The target is an FHA domain-containing protein from a Deltaproteobacteria bacterium.

Target sequence: MLDRTTVASGSSAGKVLVVRVVFERRGGQKVSGEWLYLLFGNQFLIGREEGCEIRIIDERISRKHCLIRLGEENASLTDLGSTNGTFRNGELVEDEIIIENRDKLNLGEAVVYKVRTCRRSGKLSSVRLHNGGEVYLLASNEILLGRFQESGDEVDLMIYDESVQPKHCRIEHFYNDNFIVALSPEAPLFVNGNPVKELGLKDGDLVELGGTAFRWKIISMT

Starting nanobody sequence: QVQLVESGGRLVQTGGSLRLSCAASGDTFSTFVMGWFRQAPGKEREFVAAIMRFSGRTYYADSVAGRFTISRDNAKNTVALQMNSLKPEDTAIYYCAASLRSSSGNNWQYWGQGTQVTVSS

Predicted complex (target, then binder):
Amino acid sequence: MLDRTTVASGSSAGKVLVVRVVFERRGGQKVSGEWLYLLFGNQFLIGREEGCEIRIIDERISRKHCLIRLGEENASLTDLGSTNGTFRNGELVEDEIIIENRDKLNLGEAVVYKVRTCRRSGKLSSVRLHNGGEVYLLASNEILLGRFQESGDEVDLMIYDESVQPKHCRIEHFYNDNFIVALSPEAPLFVNGNPVKELGLKDGDLVELGGTAFRWKIISMT
Amino acid sequence: QVQLVESGGRLVQTGGSLRLSCAASGDTFSTFVMGWFRQAPGKEREFVAAIMRFSGRTYYADSVAGRFTISRDNAKNTVALQMNSLKPEDTAIYYCAASLRSSSGNNWQYWGQGTQVTVSS
Repeated sequence: MLDRTTVASGSSAGKVLVVRVVFERRGGQKVSGEWLYLLFGNQFLIGREEGCEIRIIDERISRKHCLIRLGEENASLTDLGSTNGTFRNGELVEDEIIIENRDKLNLGEAVVYKVRTCRRSGKLSSVRLHNGGEVYLLASNEILLGRFQESGDEVDLMIYDESVQPKHCRIEHFYNDNFIVALSPEAPLFVNGNPVKELGLKDGDLVELGGTAFRWKIISMT
Repeated sequence: QVQLVESGGRLVQTGGSLRLSCAASGDTFSTFVMGWFRQAPGKEREFVAAIMRFSGRTYYADSVAGRFTISRDNAKNTVALQMNSLKPEDTAIYYCAASLRSSSGNNWQYWGQGTQVTVSS
């Protein structure tokens, strides 16, 4: 395996990694049925066809229905000629639009996503799409994980656990690897029971930060 | 804050070898991802190689994989690029770069002044 050496290639540009982050412990207590999808990339195709980064199996959704693009400043949404349309807050999307925090995106009357954006230092860090309990966290190449706080800078993945530092660790997507990085000695980080400062996450790894633990499950790389 | 100074660029013949070095000043060198980029005349600056902070994991552009080796010495605050089997298309100004984050693209935080490598036929 290429743990020490990875060939960077042009085929890694535009690829999207899909990971299911499955929580197993929070505040020292076992939990189940709590997960989110983490997607690293700069463009996310939503549609019914296999190979879409966000696949919705519903006949009201076109094969390639719409596209979300992450830029440095903003995220955008483009309808790709869908049969039943894409609507932002009830208005038909005909051209590329800028996604705003708290937008409601209705895709073909089949799915409605509530949007939450995360910004740091004026730049877009991530976009979350919420449909009931299902969450897609979209980021270009990194996310910050930390304790939920009512004030201060946002983190991309909020942990409701007082033993977690406000800014505890970062997951950095770099070529074909995803590194988890501890942000300080006061923010201990464990992978499969071993303390780490920086480690490339592999499928099935158990990540522990404070009293919280989640499983890193790689779903696809498209 | 870090300052980067490259050295070792020169004229070499096709098939030859060359070792570039980058000296870093400032505290906490070991916390930076280190990398090399290059820019040929008339082209955009492109990624060459990177080495991670603690794991030592390395990355290479397809065009140099198997020929170039990046290494770092945290005790001496240096990063090196060993270039073997050089080709004329390797001719470029080579830049040392550093970042606290391993994010890809051109958003690395610190850059050196560059060192010229010229590979003759």

Every structure and outcome here comes from computer prediction and scoring of the interface, not from measurement.

What does Met52→Arg + Arg57→Lys do in the binder's CDR2 loop? Met52 lies against the target's Phe174, Phe179 and Glu198, while Arg57 forms salt bridges with the target's Asp3 and Asp177.

Predicted affinity rises sharply, and this mutant becomes the baseline. Arg52 keeps the aromatic contacts and adds salt bridges to target Glu172 and Glu198. Lys57 still pairs with both aspartates, and binder Thr58 gains backbone hydrogen bonds to target Asp3 and Thr5. Arginine probably suits position 52 because its long stem packs like methionine while its charged tip reaches the acids, though this mutant alone cannot separate the swaps.

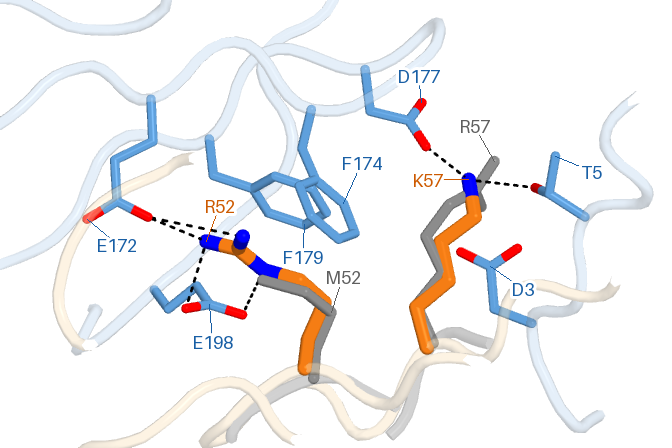
Met52→Arg + Arg57→Lys, with old side chains in gray, new ones in orange, and target residues including Asp3, Glu172, Asp177 and Glu198 in blue. Here and below, any dashes link polar atoms that lie close in one sampled model; the description keeps to bonds found in a majority of the models.

How does the binder fare with Ser55→Tyr + Tyr59→His, also in CDR2? Ser55 hydrogen-bonds to target Glu198. Tyr59 sits among target Thr5, Val7, Phe174, Tyr175 and Phe179 and hydrogen-bonds to Asp177.

The mutant ranks about level, so the baseline stays. In a shifted pose, Tyr55 finds no lasting partner, and His59 retains only target Phe174 and Tyr175. The swaps could both be neutral, or their effects could cancel.

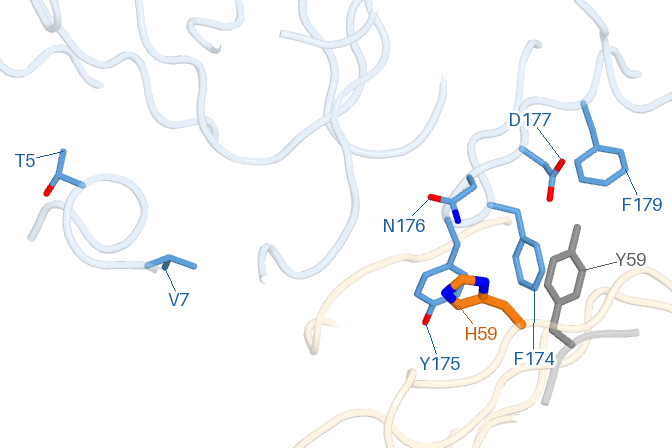
Tyr59→His beside target Phe174, Tyr175, Asp177 and Phe179.

What follows from Arg53→Leu + Tyr59→Asn? In CDR2, Arg53 forms salt bridges with target Glu172 and Glu198, although it also lies near the target's positive Arg170. Tyr59 touches the target's aromatic cluster of Phe174, Tyr175 and Phe179.

This pair ranks far worse and is dropped. The binder cannot be placed reliably, so its new contacts are unknown. Losing either the salt bridges or the aromatic ring could be responsible.

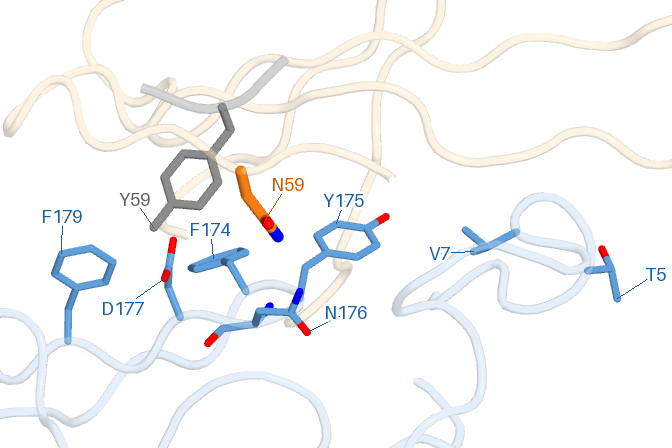
Tyr59→Asn with target Thr5, Phe174, Tyr175 and Asp177.

What happens with Phe54→Asn alone? This CDR2 phenylalanine rests against the target's Lys197 and Glu198.

Predicted affinity falls steeply, and Phe54 is kept. No dependable binding geometry emerges. Lysine and glutamate have nonpolar stems beneath their charges, and a broad ring probably covers these in a way that small, polar asparagine cannot.

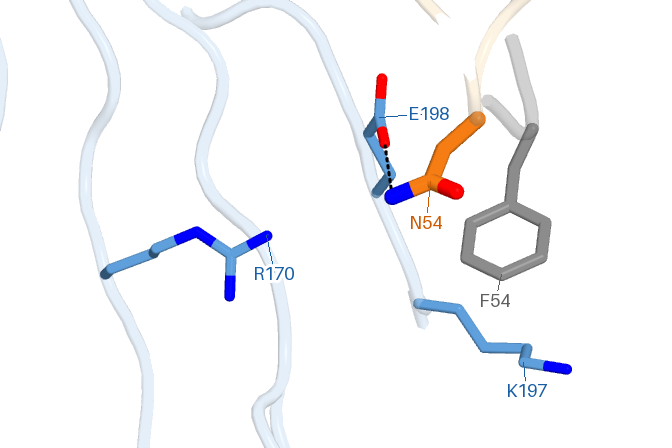
Phe54→Asn near target Arg170, Lys197 and Glu198.

Does Lys57→Arg, a return to the starting residue, make a difference? Binder Lys57 pairs with target Asp3 and Asp177 and hydrogen-bonds to Thr5.

The prediction is essentially unchanged, and lysine stays. Arg57 keeps the Asp177 salt bridge and the Thr5 bond while leaning on target Asp3 and Phe179, so either long, positive side chain seems to serve. Because this mutant differs from the starting nanobody only by Met52→Arg, it also identifies that swap as the main source of the earlier gain.

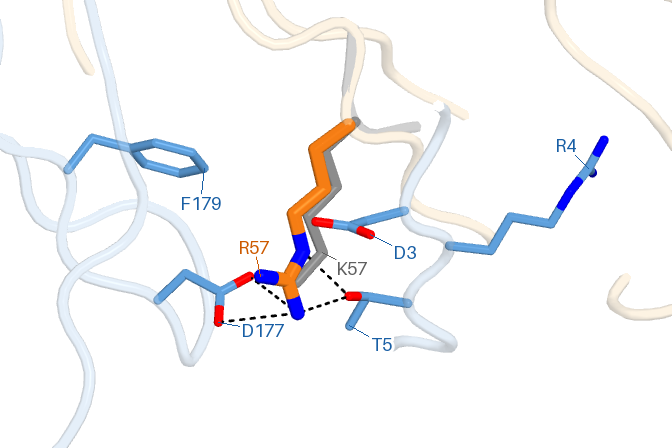
Lys57→Arg among target Asp3, Thr5, Asp177 and Phe179.

What does Ser55→Tyr do by itself? In the baseline, the binder's serine hydrogen-bonds to target Glu198.

The mutant comes out ahead in the prediction and becomes the baseline. Tyr55 only grazes target Leu2, and binder Lys57 now rests against target Thr5. These small changes do not really explain the gain. The result does suggest that Tyr59→His carried a cost that masked this benefit when the two were combined.

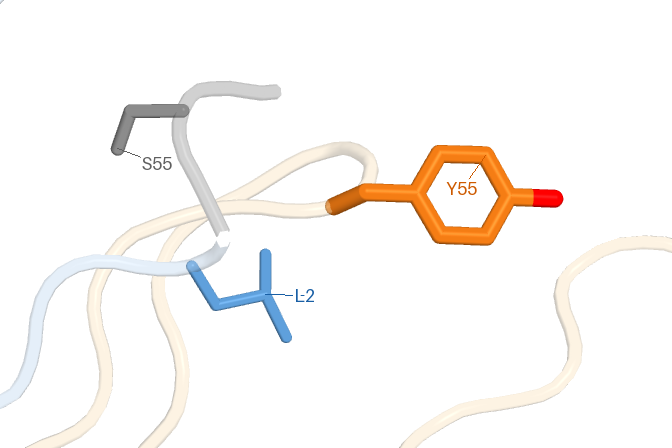
Ser55→Tyr near target Leu2, with the old binder superimposed on the new pose.

Where does Lys57→Ser leave the design? The binder's lysine lies along target Asp3 and Thr5 and forms a salt bridge with Asp177.

It is inferior by the score, so Lys57 remains. Ser57 makes only glancing contact with target Asp3, Arg4 and Phe179. The pose moves, and binder Thr58 loses its hydrogen bonds to the backbone of target Asp3. Serine has neither the reach nor the charge for the salt bridge, which may also help hold the neighboring backbones together.

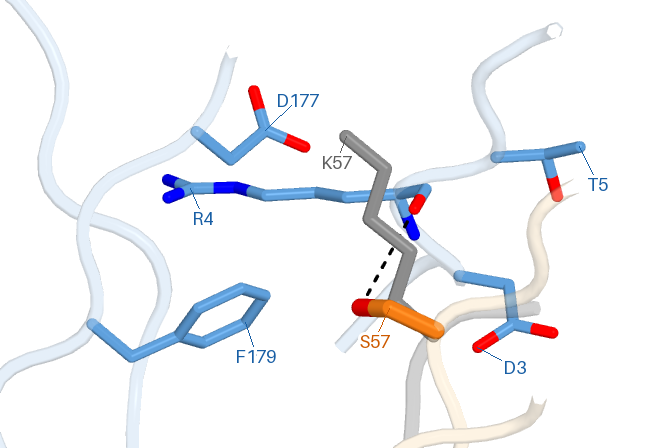
Lys57→Ser with target Asp3, Arg4, Asp177 and Phe179.

How does Arg52→Glu + Gly105→Met compare? Binder Arg52 bridges target Glu172 and Glu198 and lies against Phe174 and Phe179. Gly105, in CDR3, has no consistent contact with the target.

The pair is computed to be highly unfavorable and is discarded. There is no trustworthy pose to inspect, but a negative charge placed between two target glutamates would be expected to repel them. Any contribution from Met105 cannot be separated out.

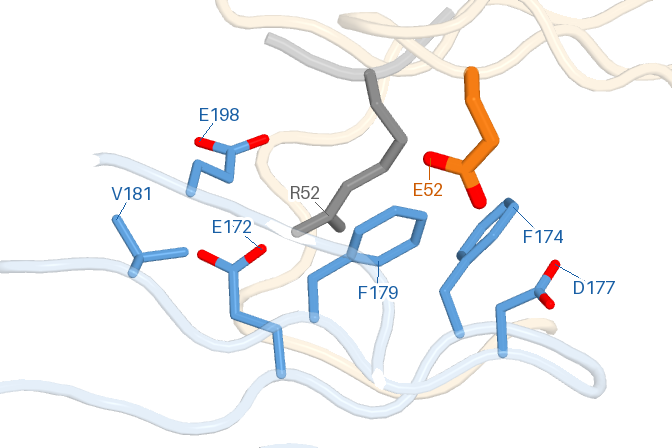
Arg52→Glu beside target Glu172, Phe174, Phe179 and Glu198.

What comes of Tyr59→Trp + Arg101→Leu? Binder Tyr59 touches the target's aromatic cluster and hydrogen-bonds to its Asp177. Arg101, in CDR3, forms a salt bridge with target Glu142 and sits near the like charge of target Arg170.

The mutant comes out far behind in the prediction, and neither swap is kept. Trp59 preserves the aromatic contacts and the hydrogen bond, and Leu101 meets target Glu172 and Phe174. However, the Glu142 bridge is gone and the binder shifts: its Arg52 leaves target Phe174, and its Arg53 loses the bridge to target Glu172. Either swap might cause this displacement, which seems to outweigh the new packing.

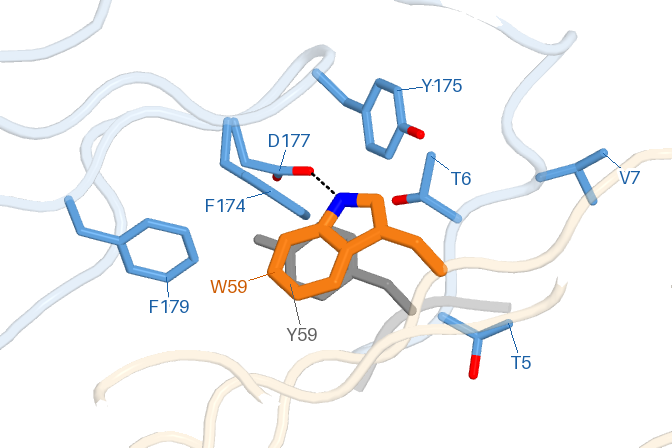
Tyr59→Trp among target Thr6, Phe174, Tyr175, Asp177 and Phe179.

What is the effect of Arg52→Leu? The binder's arginine touches both the target's acids, Glu172 and Glu198, and its rings, Phe174 and Phe179.

There is a large fall in predicted affinity, and Arg52 stays. The modelled complex is too uncertain to yield contacts. Leucine is short, branched and uncharged, and the starting methionine also trailed arginine, so hydrophobic character alone appears insufficient here.

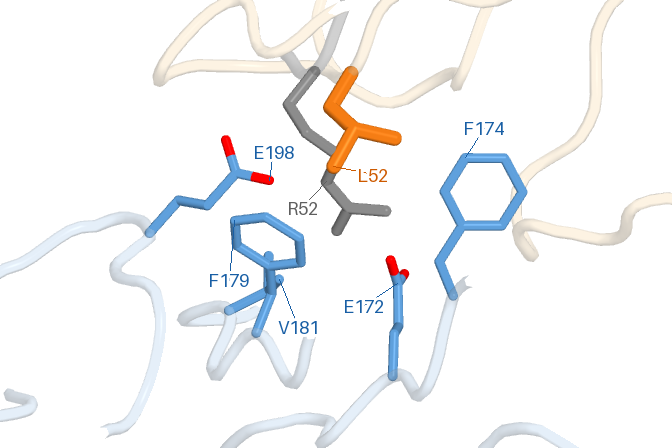
Arg52→Leu with target Glu172, Phe174, Phe179 and Glu198.

How does the design respond to Tyr59→Leu + Trp108→Tyr? Binder Tyr59 contacts target Thr5, Asp177 and the aromatic cluster, while Trp108 in CDR3 leans on target Phe174.

It ranks much worse, leaving the baseline in place. The prediction settles on no convincing arrangement. Both swaps shrink side chains around target Phe174, and leucine cannot hydrogen-bond to Asp177 as tyrosine does, so either change or both may be at fault.

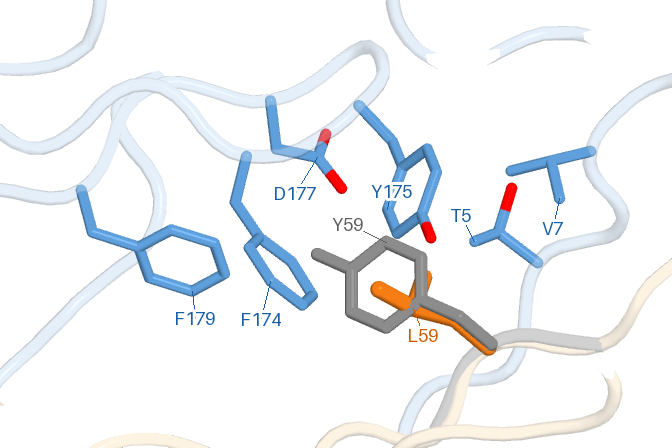
Tyr59→Leu near target Phe174, Tyr175 and Asp177, with the mutant superimposed on the earlier design's pose.

What about Gly56→Asn + Lys57→Arg in CDR2? Gly56 just brushes target Leu2, and Lys57 contacts target Asp3, Thr5 and Asp177.

By the score, this mutant is inferior, and it is set aside. Asn56 lightly touches target Leu2 and Asp3, while Arg57 bridges both aspartates and hydrogen-bonds to Thr5. Those contacts do not account for the decline. Since arginine was neutral at 57 on an earlier baseline, Asn56 is the likelier cause, though it is not tested alone.

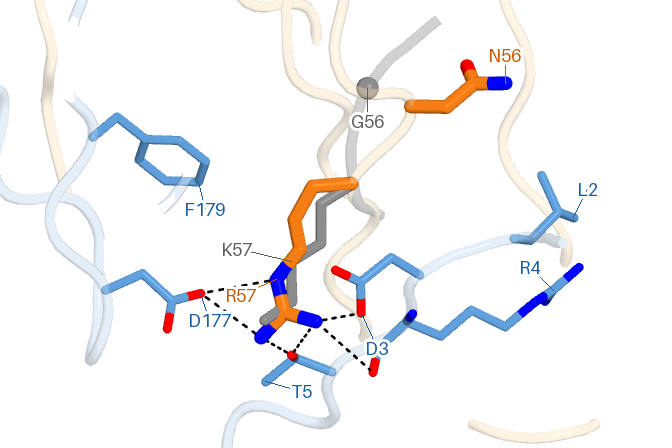
Gly56→Asn + Lys57→Arg beside target Leu2, Asp3, Thr5 and Asp177.

And what does Gly56→Ser do alone? The binder's glycine has only its faint contact with target Leu2.

Predicted affinity holds about steady, so the baseline keeps glycine. Ser56 adds a hydrogen bond to target Glu198, and binder Lys57 trades packing against target Thr5 for Phe179. A small side chain seems tolerated here, but the new bond may do little more than replace bonds to water.

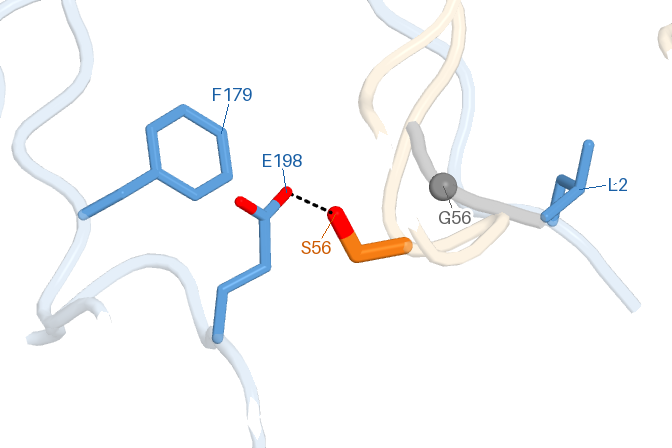
Gly56→Ser with target Leu2, Phe179 and Glu198.

Where does Phe54→Ile + Gly105→Ser rank? Binder Phe54 lies against target Lys197, while binder Gly105 has no regular partner.

It ranks worse and is not carried forward. Ile54 still meets Lys197, Ser105 skims target Tyr175, and binder Lys57 loses its packing with target Thr5. A branched side chain may cover the lysine stem less well than a flat ring, which would agree with the asparagine result at 54, but Ser105 could share the blame.

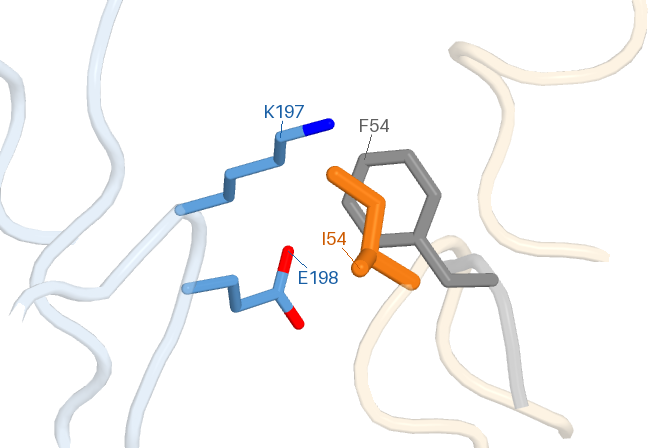
Phe54→Ile beside target Lys197 and Glu198.

How does Lys57→Asn play out? The binder's lysine rests on target Asp3 and Thr5 and pairs with Asp177.

The swap is computed to be strongly unfavorable, and lysine is retained. Asn57 settles against target Phe179 in an altered pose. As with serine, binder Thr58 loses its bonds to target Asp3, and framework Phe47 parts from target Val7. Binder Ser102 gains contacts with target Glu172 and Phe174, evidently too little to compensate. Taken together, the mutants at 57 suggest a need for length and positive charge.

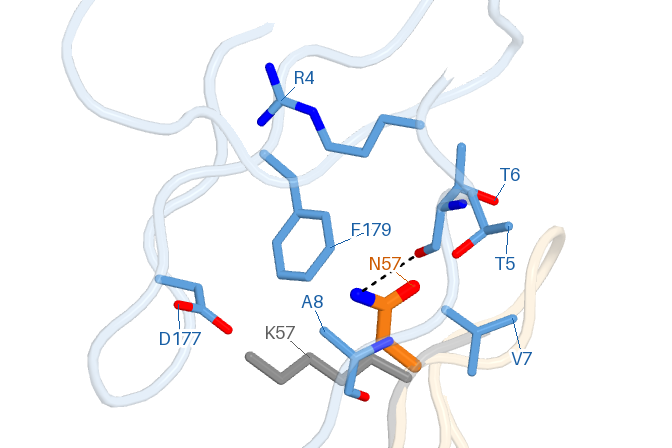
Lys57→Asn with target Thr5, Val7, Asp177 and Phe179.

What does Ser102→Asn + Ser103→Pro do in CDR3? Ser102 touches target Glu172 and hydrogen-bonds to the backbone of His173, while Ser103 scarcely reaches target Phe174.

Predicted affinity rises, and the mutant becomes the baseline. Asn102 keeps the serine's contacts and adds hydrogen bonds with target Asn141, while Pro103 sits against Phe174. The amide probably helps by linking two stretches of target backbone, and proline may both cover the ring and stiffen the loop. Neither swap can be credited alone.

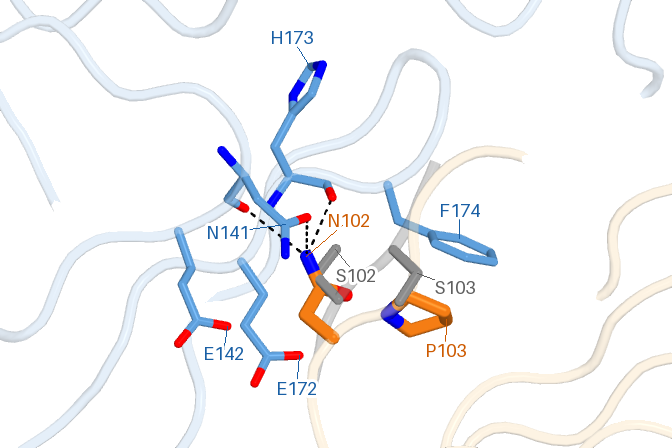
Ser102→Asn + Ser103→Pro among target Asn141, Glu172, His173 and Phe174.

What results from Arg52→Asn + Asn102→Asp? Binder Arg52 bridges target Glu172 and Glu198 beside Phe174 and Phe179. Binder Asn102 bonds to target Asn141 and His173 and touches Glu172.

The pair is far inferior by the score and is not adopted. No reliable placement is found. Removing a positive charge and adding a negative one, both next to target Glu172, probably spoils the match to this acidic surface, though their separate costs are unknown.

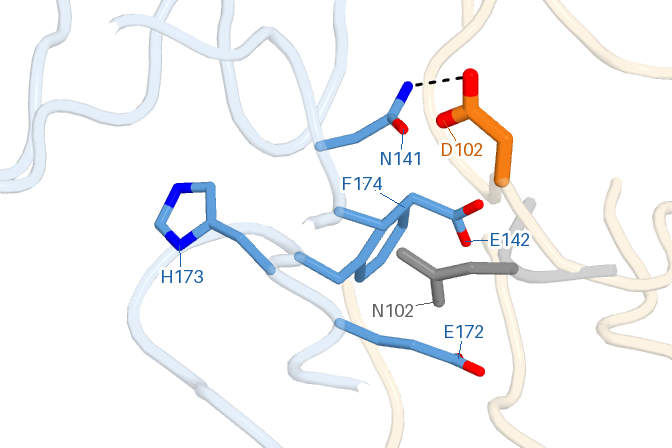
Asn102→Asp near target Asn141, Glu142, Glu172 and His173.

The best design overall carries Met52→Arg + Ser55→Tyr + Lys57→Arg's reverse, Arg57→Lys, together with Ser102→Asn + Ser103→Pro. It ranks far better than the starting nanobody, and its interface is predicted with confidence.

Final sequence: QVQLVESGGRLVQTGGSLRLSCAASGDTFSTFVMGWFRQAPGKEREFVAAIRRFYGKTYYADSVAGRFTISRDNAKNTVALQMNSLKPEDTAIYYCAASLRNPSGNNWQYWGQGTQVTVSS

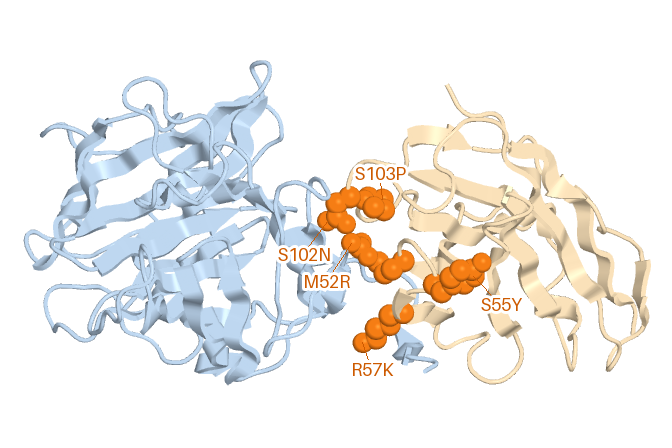
The whole final complex, with the target in pale blue, the binder in pale orange and side chains that differ from the start as orange spheres.

Against this target, the predictions favor a binder that covers an aromatic cluster while pairing with the acids around it. CDR2 carries much of the interface. Arginine at 52 gives the clearest gain, lying against target Phe174 and Phe179 and joining binder Arg53 in bridging target Glu172 and Glu198. Position 57 favors lysine or arginine for target Asp177, position 54 phenylalanine against target Lys197, and position 59 tyrosine, whose ring and hydroxyl serve the cluster and Asp177 together.

The favored pose also joins the backbones of binder Thr58, Tyr60 and Asp62 to the target strand from Asp3 to Val7. In CDR3, asparagine at 102 with proline at 103 is preferred, alongside Trp108 on target Phe174. Tyrosine at 55 helps for unclear reasons, and glycine or serine suits 56. The predictions argue against acidic side chains near the target's glutamates, shorter uncharged residues at 52 or 57, and giving up the rings at 54 or 59. They also suggest that added contacts are worth little when they come at the expense of the salt bridges or the backbone pairing.